# Side-chain replacements in a nanobody against an addiction module antidote protein

The starting design was a 122-residue nanobody (VHH) with no well-defined position on its target, an addiction module antidote protein from Pseudomonadota. The target sequence may represent a single domain. All structures and changes in binding described here were computed, and none was checked by experiment.

Target sequence: MSESGSSHDSLSPVDLKLLQKAFATGDQAVIVDALGVVARAKGMTAVAQATGVTRKALYIALGEGGNPRFSTLLAVADALGFRLQVAEKK

Starting nanobody: QVQLVESGGGLVQAGGSLRLSCAASGSISSFRVMGWYRQAPGKQRELVAVITKYGLIIYADSVEGRSTISSDNAKNTVYLQLSSLKPEDTAVYYCNAISGGRDGPRWGWDYWGQGTQVTVSS

Co-folded model of the target and the binder:
């Protein structure tokens, strides 16, 4: 209901900026926290449905101390509207 | 239950500064994210600034370079310093926090303050 099909699918510029900064740290806790923030802003029920995991499993995976499977990370990225890319580390 | 109380709003001339405060009824070290949103009349609420538990800080482009978000764990308070204020900064400013914590109905729950009005006159 709250995440109806009439909602925007695009990732907001601020959310994208948060994710970019988080991933650049290479720190799992920082990255998981940022994913959780953005996922909650989009609606955890909608993200759970799009990723195919239960709402509870998503809260655990993206919560404090979360350690999502890489497959969950990829599904969440897709659901949130971003993709992972590689860049050369200097 | 957690309560967030904003203060520090008011009327200010363009070019001026304000420091907004958001006092939490509990420890702010327990929140994953705290931040500030604003809503001008007839517009949608928009993000102004966030600070995460792990120290990431993000500003909306409209305030980057003229705002500073910070926290004081001892006072359980988050601040937003706004400078070089413009009439388009006129809005109600809301404090927001996202709980970090264990399982339960309040884990990951948004908390919102009642808002504080900022009015920038030209």
């Amino acid at each position: 209901m709250s995440e109806s099909g009439s909602s925007h699918d695009s990732l907001s510029p601020v959310d994208l900026k948060l994710l970019q900064k988080a991933f650049a740290t290479g720190d799992q806790a920082v990255i998981v926290d940022a994913l959780g923030v953005v996922a909650r802003a989009k609606g955890m029920t909608a993200v759970a449905q799009a990723t195919g995991v239960t709402r509870k499993a998503l809260y655990i995976a993206l919560g404090e101390g979360g350690n999502p499977r890489f497959s969950t990370l990829l599904a969440v990225a897709d659901a949130l509207g971003f993709r992972l890319q590689v860049a050369e580390k200097k | 239950q957690v309560q967030l109380v904003e203060s520090g709003g008011g009327l200010v001339q363009a070019g001026g500064s304000l420091r907004l405060s958001c006092a939490a009824s509990g420890s702010i070290s327990s929140f994953r994210v705290m931040g500030w949103y604003r809503q001008a009349p007839g517009k949608q609420r928009e993000l102004v600034a966030v600070i995460t538990k792990y120290g990431l800080i993000i500003y909306a482009d409209s305030v980057e370079g003229r705002s500073t978000i910070s926290s004081d764990n001892a006072k359980n308070t988050v601040y937003l310093q706004l400078s070089s204020l413009k009439p388009e900064d006129t809005a109600v400013y809301y404090c927001n926090a996202i709980s970090g914590g264990r399982d339960g109905p309040r884990w990951g729950w948004d908390y919102w303050g009642q808002g504080t009005q900022v009015t920038v006159s030209s």

Residues are numbered sequentially along each chain, without an antibody numbering scheme. Each step was made on the best design so far, called the template, and compared with it.

## Step 1: Y54Q

Y54Q, in the binder's CDR2, left predicted affinity about the same and was not kept. The nanobody's placement was uncertain with either the aromatic ring or the polar amide, so no contacts could be compared.

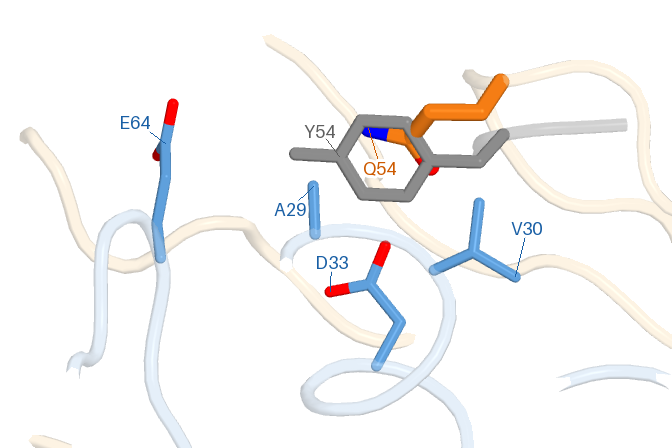
Y54Q, with the old side chain in gray, the new one in orange, and target A29, V30, D33 and E64 in blue. Each close-up shows one of several predicted models, with close polar atoms joined by dashes; only those that persist from model to model count as bonds in the text.

## Step 2: D103V/W107G

The CDR3 pair D103V/W107G was computed to be neutral, and the template stayed. This variant could be placed on the target, but V103 only grazed target I60 and G107 only grazed target Y59, probably too lightly to help.

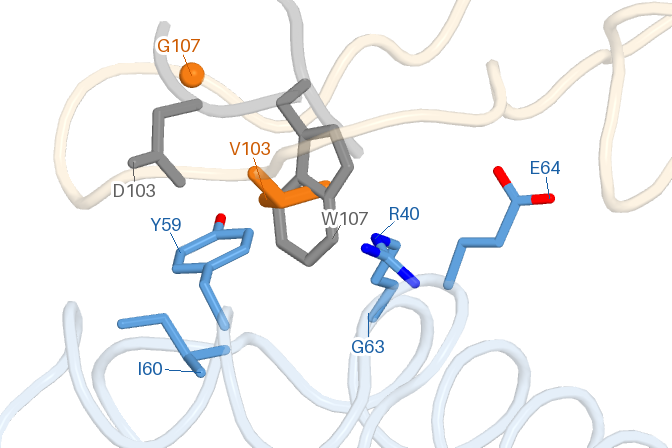
D103V/W107G with target R40, Y59, I60, G63 and E64.

## Step 3: W107I

W107I came out level in the prediction and was dropped. Exchanging the large CDR3 indole for a branched aliphatic group left the binding orientation unresolved.

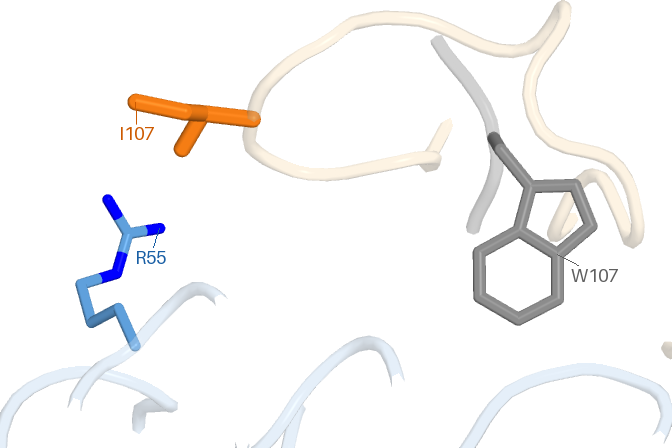
W107I near target R55, with the old binder laid onto the new pose.

## Step 4: T52M/G100E

Combining T52M in CDR2 with G100E in CDR3 had no appreciable predicted effect. A longer hydrophobic side chain and an added negative charge did not settle the nanobody into place, and neither was retained.

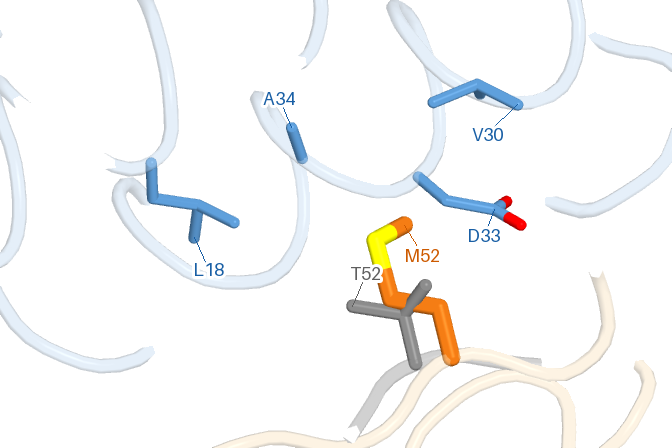
T52M with target L18, V30, D33 and A34.

## Step 5: Y54V

With Y54V, predicted affinity was essentially unchanged. Valine, like glutamine at this CDR2 position, gave no reliable arrangement of the complex, so the starting design remained the template.

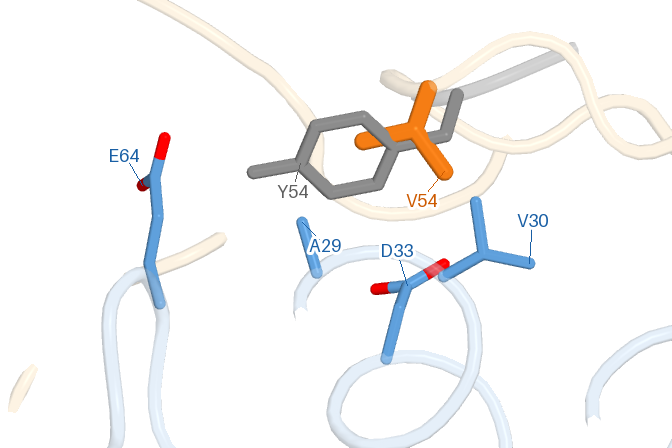
Y54V with target A29, V30, D33 and E64.

## Step 6: I57T

I57T in CDR2 increased predicted affinity and was carried forward. The nanobody now took a defined position, with a backbone hydrogen bond from T57 to target K21. Because that bond used the main chain, the threonine's role was probably indirect: a smaller, more polar side chain may have helped this segment lie against the target helix.

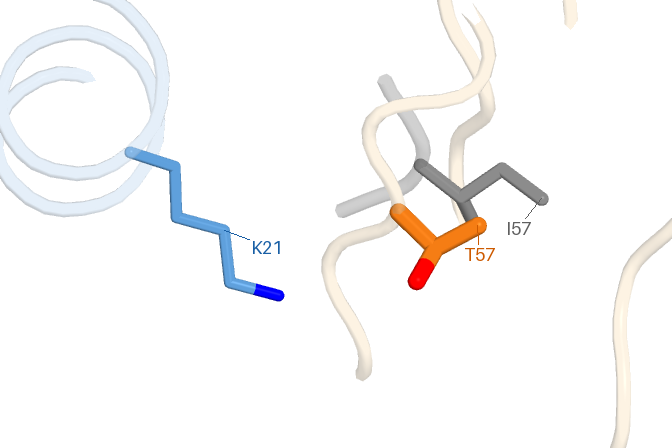
I57T beside target K21.

## Step 7: K53N

The predicted effect of K53N was negative, so lysine stayed. In the template, this CDR2 residue formed a salt bridge with E64 in a target loop. Asparagine is shorter and uncharged, and losing the ion pair plausibly explains why the nanobody's placement became uncertain again.

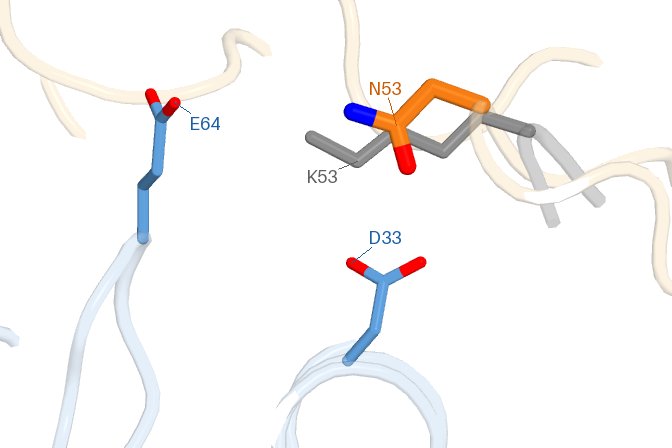
K53N with target D33 and E64.

## Step 8: Y59G/G101A

Y59G/G101A made little difference to predicted affinity and was not adopted. Binder position 59, in CDR2, brushed target K17 whether it held tyrosine or glycine. In CDR3, G101 had a marginal contact with target E64, while A101 had no consistent partner. Neither position appeared to rely on its side chain in this template.

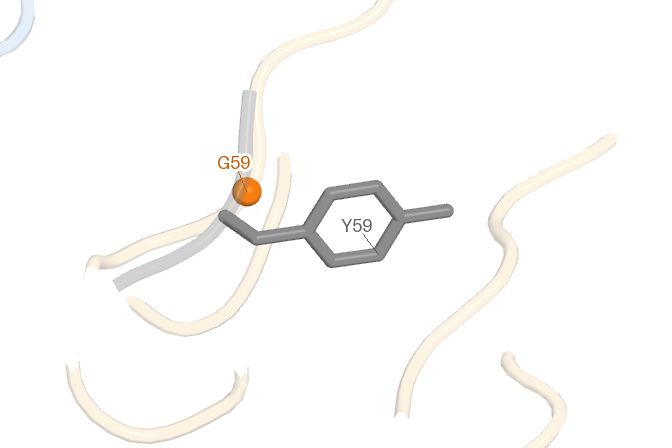
The binder's Y59G replacement, with no target residue close enough to be drawn.

## Step 9: K53N/Y54N

K53N/Y54N came out behind in the prediction and was discarded. It removed both the salt bridge to target E64 and the ring that rested against target A29, V30 and D33, and the complex lost its defined geometry. Since K53N had been unfavorable alone, the cost of Y54N could not be separated out.

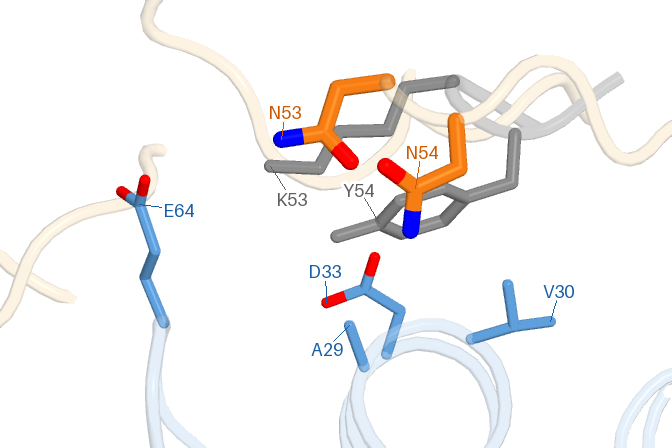
K53N/Y54N with target A29, V30, D33 and E64.

## Step 10: I58S

With I58S in CDR2, predicted affinity was much higher, and this variant became the template. Isoleucine had lain against target V14, K17, L18 and K21. Serine stayed in contact with V14 and L18 and added a hydrogen bond to the V14 backbone.

Other binder residues gained too: T52 now met target L18, and Y59 made a backbone hydrogen bond to target K17. The likely explanation is that less bulk let CDR2 fit more closely along the helix while the hydroxyl anchored it. A large hydrophobic side chain can touch many residues and still hold its neighbors away.

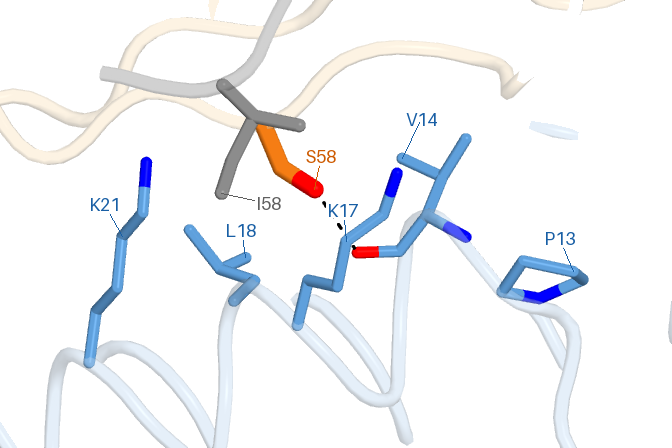
I58S with target P13, V14, K17, L18 and K21.

## Step 11: R106D/G108A

The CDR3 replacements R106D/G108A were neutral in the prediction and were left out. Position 106 had no lasting target contact with either charge. A108 preserved the backbone hydrogen bond to target R40 and added packing against it, but binder R32 lost its contact with target V37, as did binder I98 with R40. These gains and losses may have canceled.

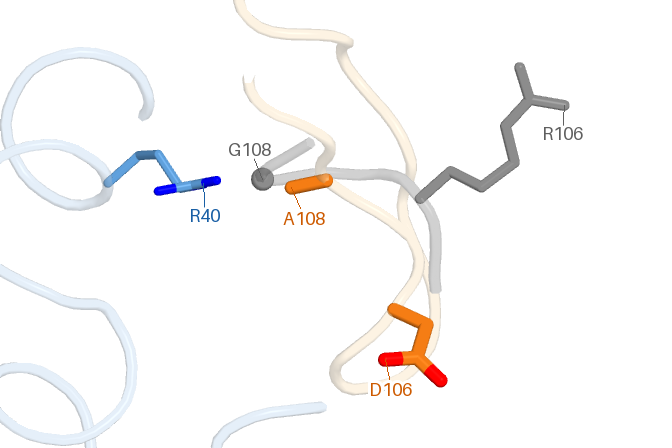
R106D/G108A with target R40.

## Step 12: S58D

S58D sharply decreased predicted affinity, and serine was retained. Where serine had hydrogen-bonded to the target's V14 backbone and nestled against V14 and L18, aspartate left the nanobody without a dependable position. A carboxylate cannot donate a hydrogen bond as a hydroxyl can, and burying its charge beside hydrophobic residues was probably costly.

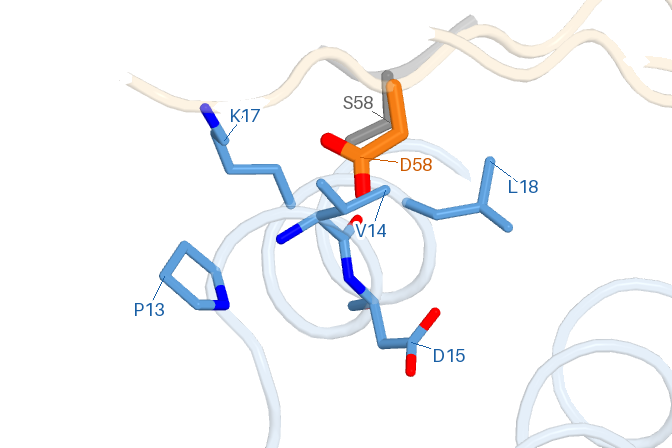
S58D laid onto the earlier design's pose, with target P13, V14, D15, K17 and L18.

## Step 13: R102I/R106S

R102I/R106S in CDR3 was computed to be favorable, and both replacements entered the template. R102 had only skimmed target E64, whereas I102 settled against target Y59, whose aromatic ring suits a nonpolar partner. R106 had lacked a regular contact, and S106 lightly touched target R40.

Elsewhere, binder L47 gained contact with target M1, and binder K53 with target D33. The new hydrophobic contact at 102 is a plausible contributor, but neither replacement was tested alone, so the credit belongs to the pair.

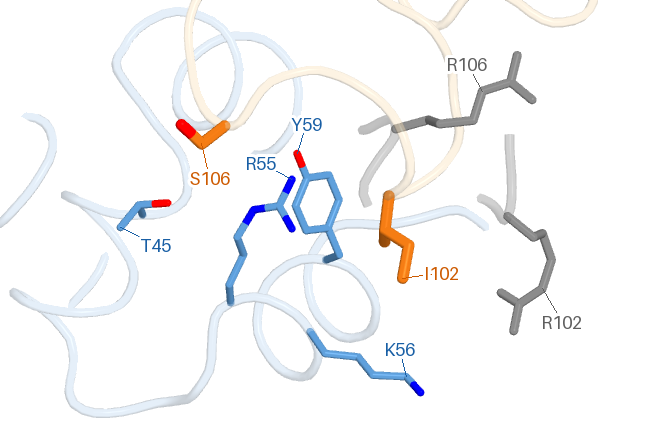
R102I/R106S with target T45, R55, K56 and Y59, the old binder laid onto the new pose.

## Step 14: K53H/S58V

K53H/S58V came out far behind in the prediction and was rejected. Histidine lost the salt bridge to target E64 and scarcely reached target D33. Valine contacted target V14, K17 and L18 but lacked serine's hydrogen bond. Binder V50 also came away from target V14 and L18, and binder L47 from target M1. Either CDR2 replacement, or both, could have caused the loss.

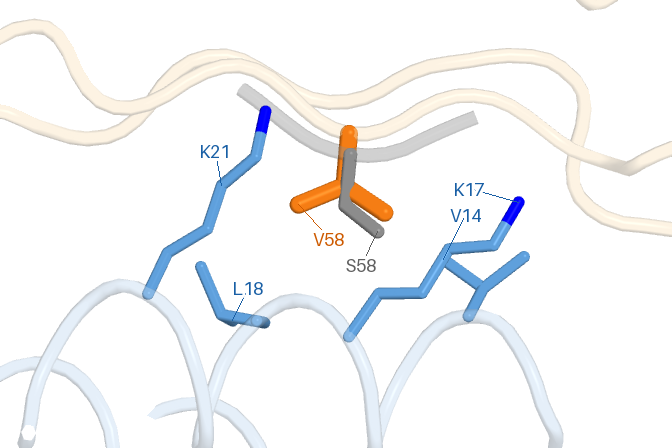
S58V with target V14, K17, L18 and K21.

## Step 15: G108A

G108A on its own lowered predicted affinity, so glycine stayed. The backbone hydrogen bond to target R40 gave way to a glancing contact. Alanine had kept that bond in step 11, when positions 102 and 106 were different, which suggests that tolerance for the methyl group depended on the rest of CDR3.

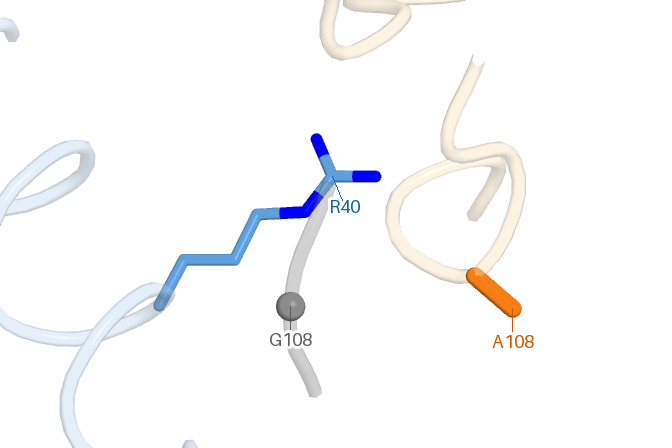
G108A beside target R40, with the old binder laid onto the new pose.

## Step 16: K53R

Predicted affinity held steady with K53R, and the template kept lysine. Lysine had leaned against target D33 while pairing with target E64; arginine formed its salt bridge with D33 instead. Together with the asparagine and histidine variants, this suggested that a positive charge reaching either acid was what mattered.

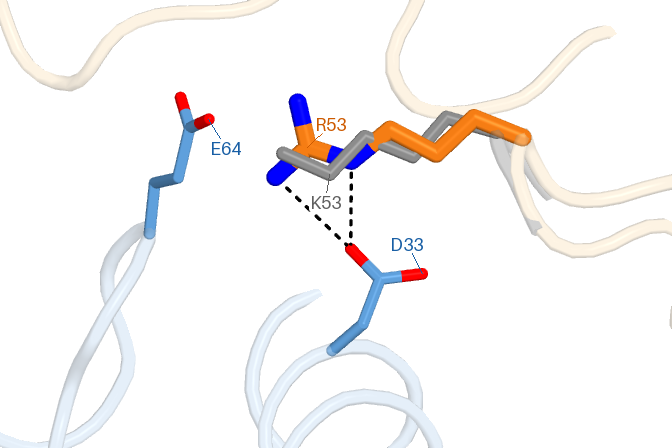
K53R with target D33 and E64.

## Step 17: V50I

V50I in CDR2 tied with the template in the prediction and was not taken up. Isoleucine maintained valine's contacts with target V14 and L18 and also reached target M1. The contacts do not explain why the extra reach brought no gain.

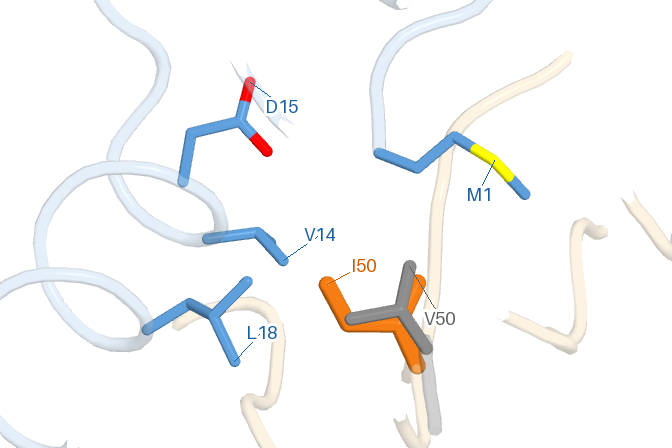
V50I with target M1, V14, D15 and L18.

## The final design: I57T/I58S/R102I/R106S

The best design carried I57T/I58S/R102I/R106S. Its predicted affinity was much higher than that of the starting nanobody, and its interface was modelled with confidence.

Final sequence: QVQLVESGGGLVQAGGSLRLSCAASGSISSFRVMGWYRQAPGKQRELVAVITKYGLTSYADSVEGRSTISSDNAKNTVYLQLSSLKPEDTAVYYCNAISGGIDGPSWGWDYWGQGTQVTVSS

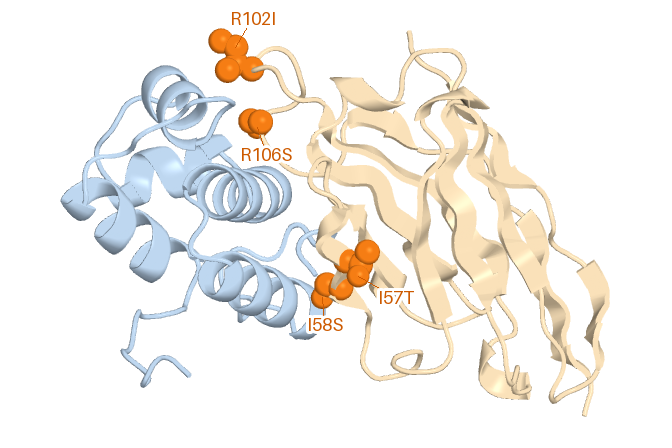
The final complex, with the target in pale blue, the binder in pale orange, and side chains that differ from the start as orange spheres.

## What this target wants from a binder

The predictions favored a close fit between CDR2 and the target's helical face formed by V14, K17, L18 and K21. Binder position 58 did best with serine, a small, uncharged hydrogen-bond donor, and position 57 did better with threonine than isoleucine. Binder V50, T52 and L56 surrounded target L18, while the binder's framework residues D61 and E64 formed salt bridges with target K17.

Near target D33 and E64, the predictions favored a long, positively charged side chain at binder position 53. Binder R32 also paired with D33, and binder Y54 covered target A29 and V30. In CDR3, the preferred combination was hydrophobic I102 against target Y59, serine at 106 and glycine at 108, whose backbone joined binder I98 and D110 in holding target R40.

The predictions argued against bulk or negative charge at binder position 58, loss of the positive charge at 53, and alanine at 108 in the final loop.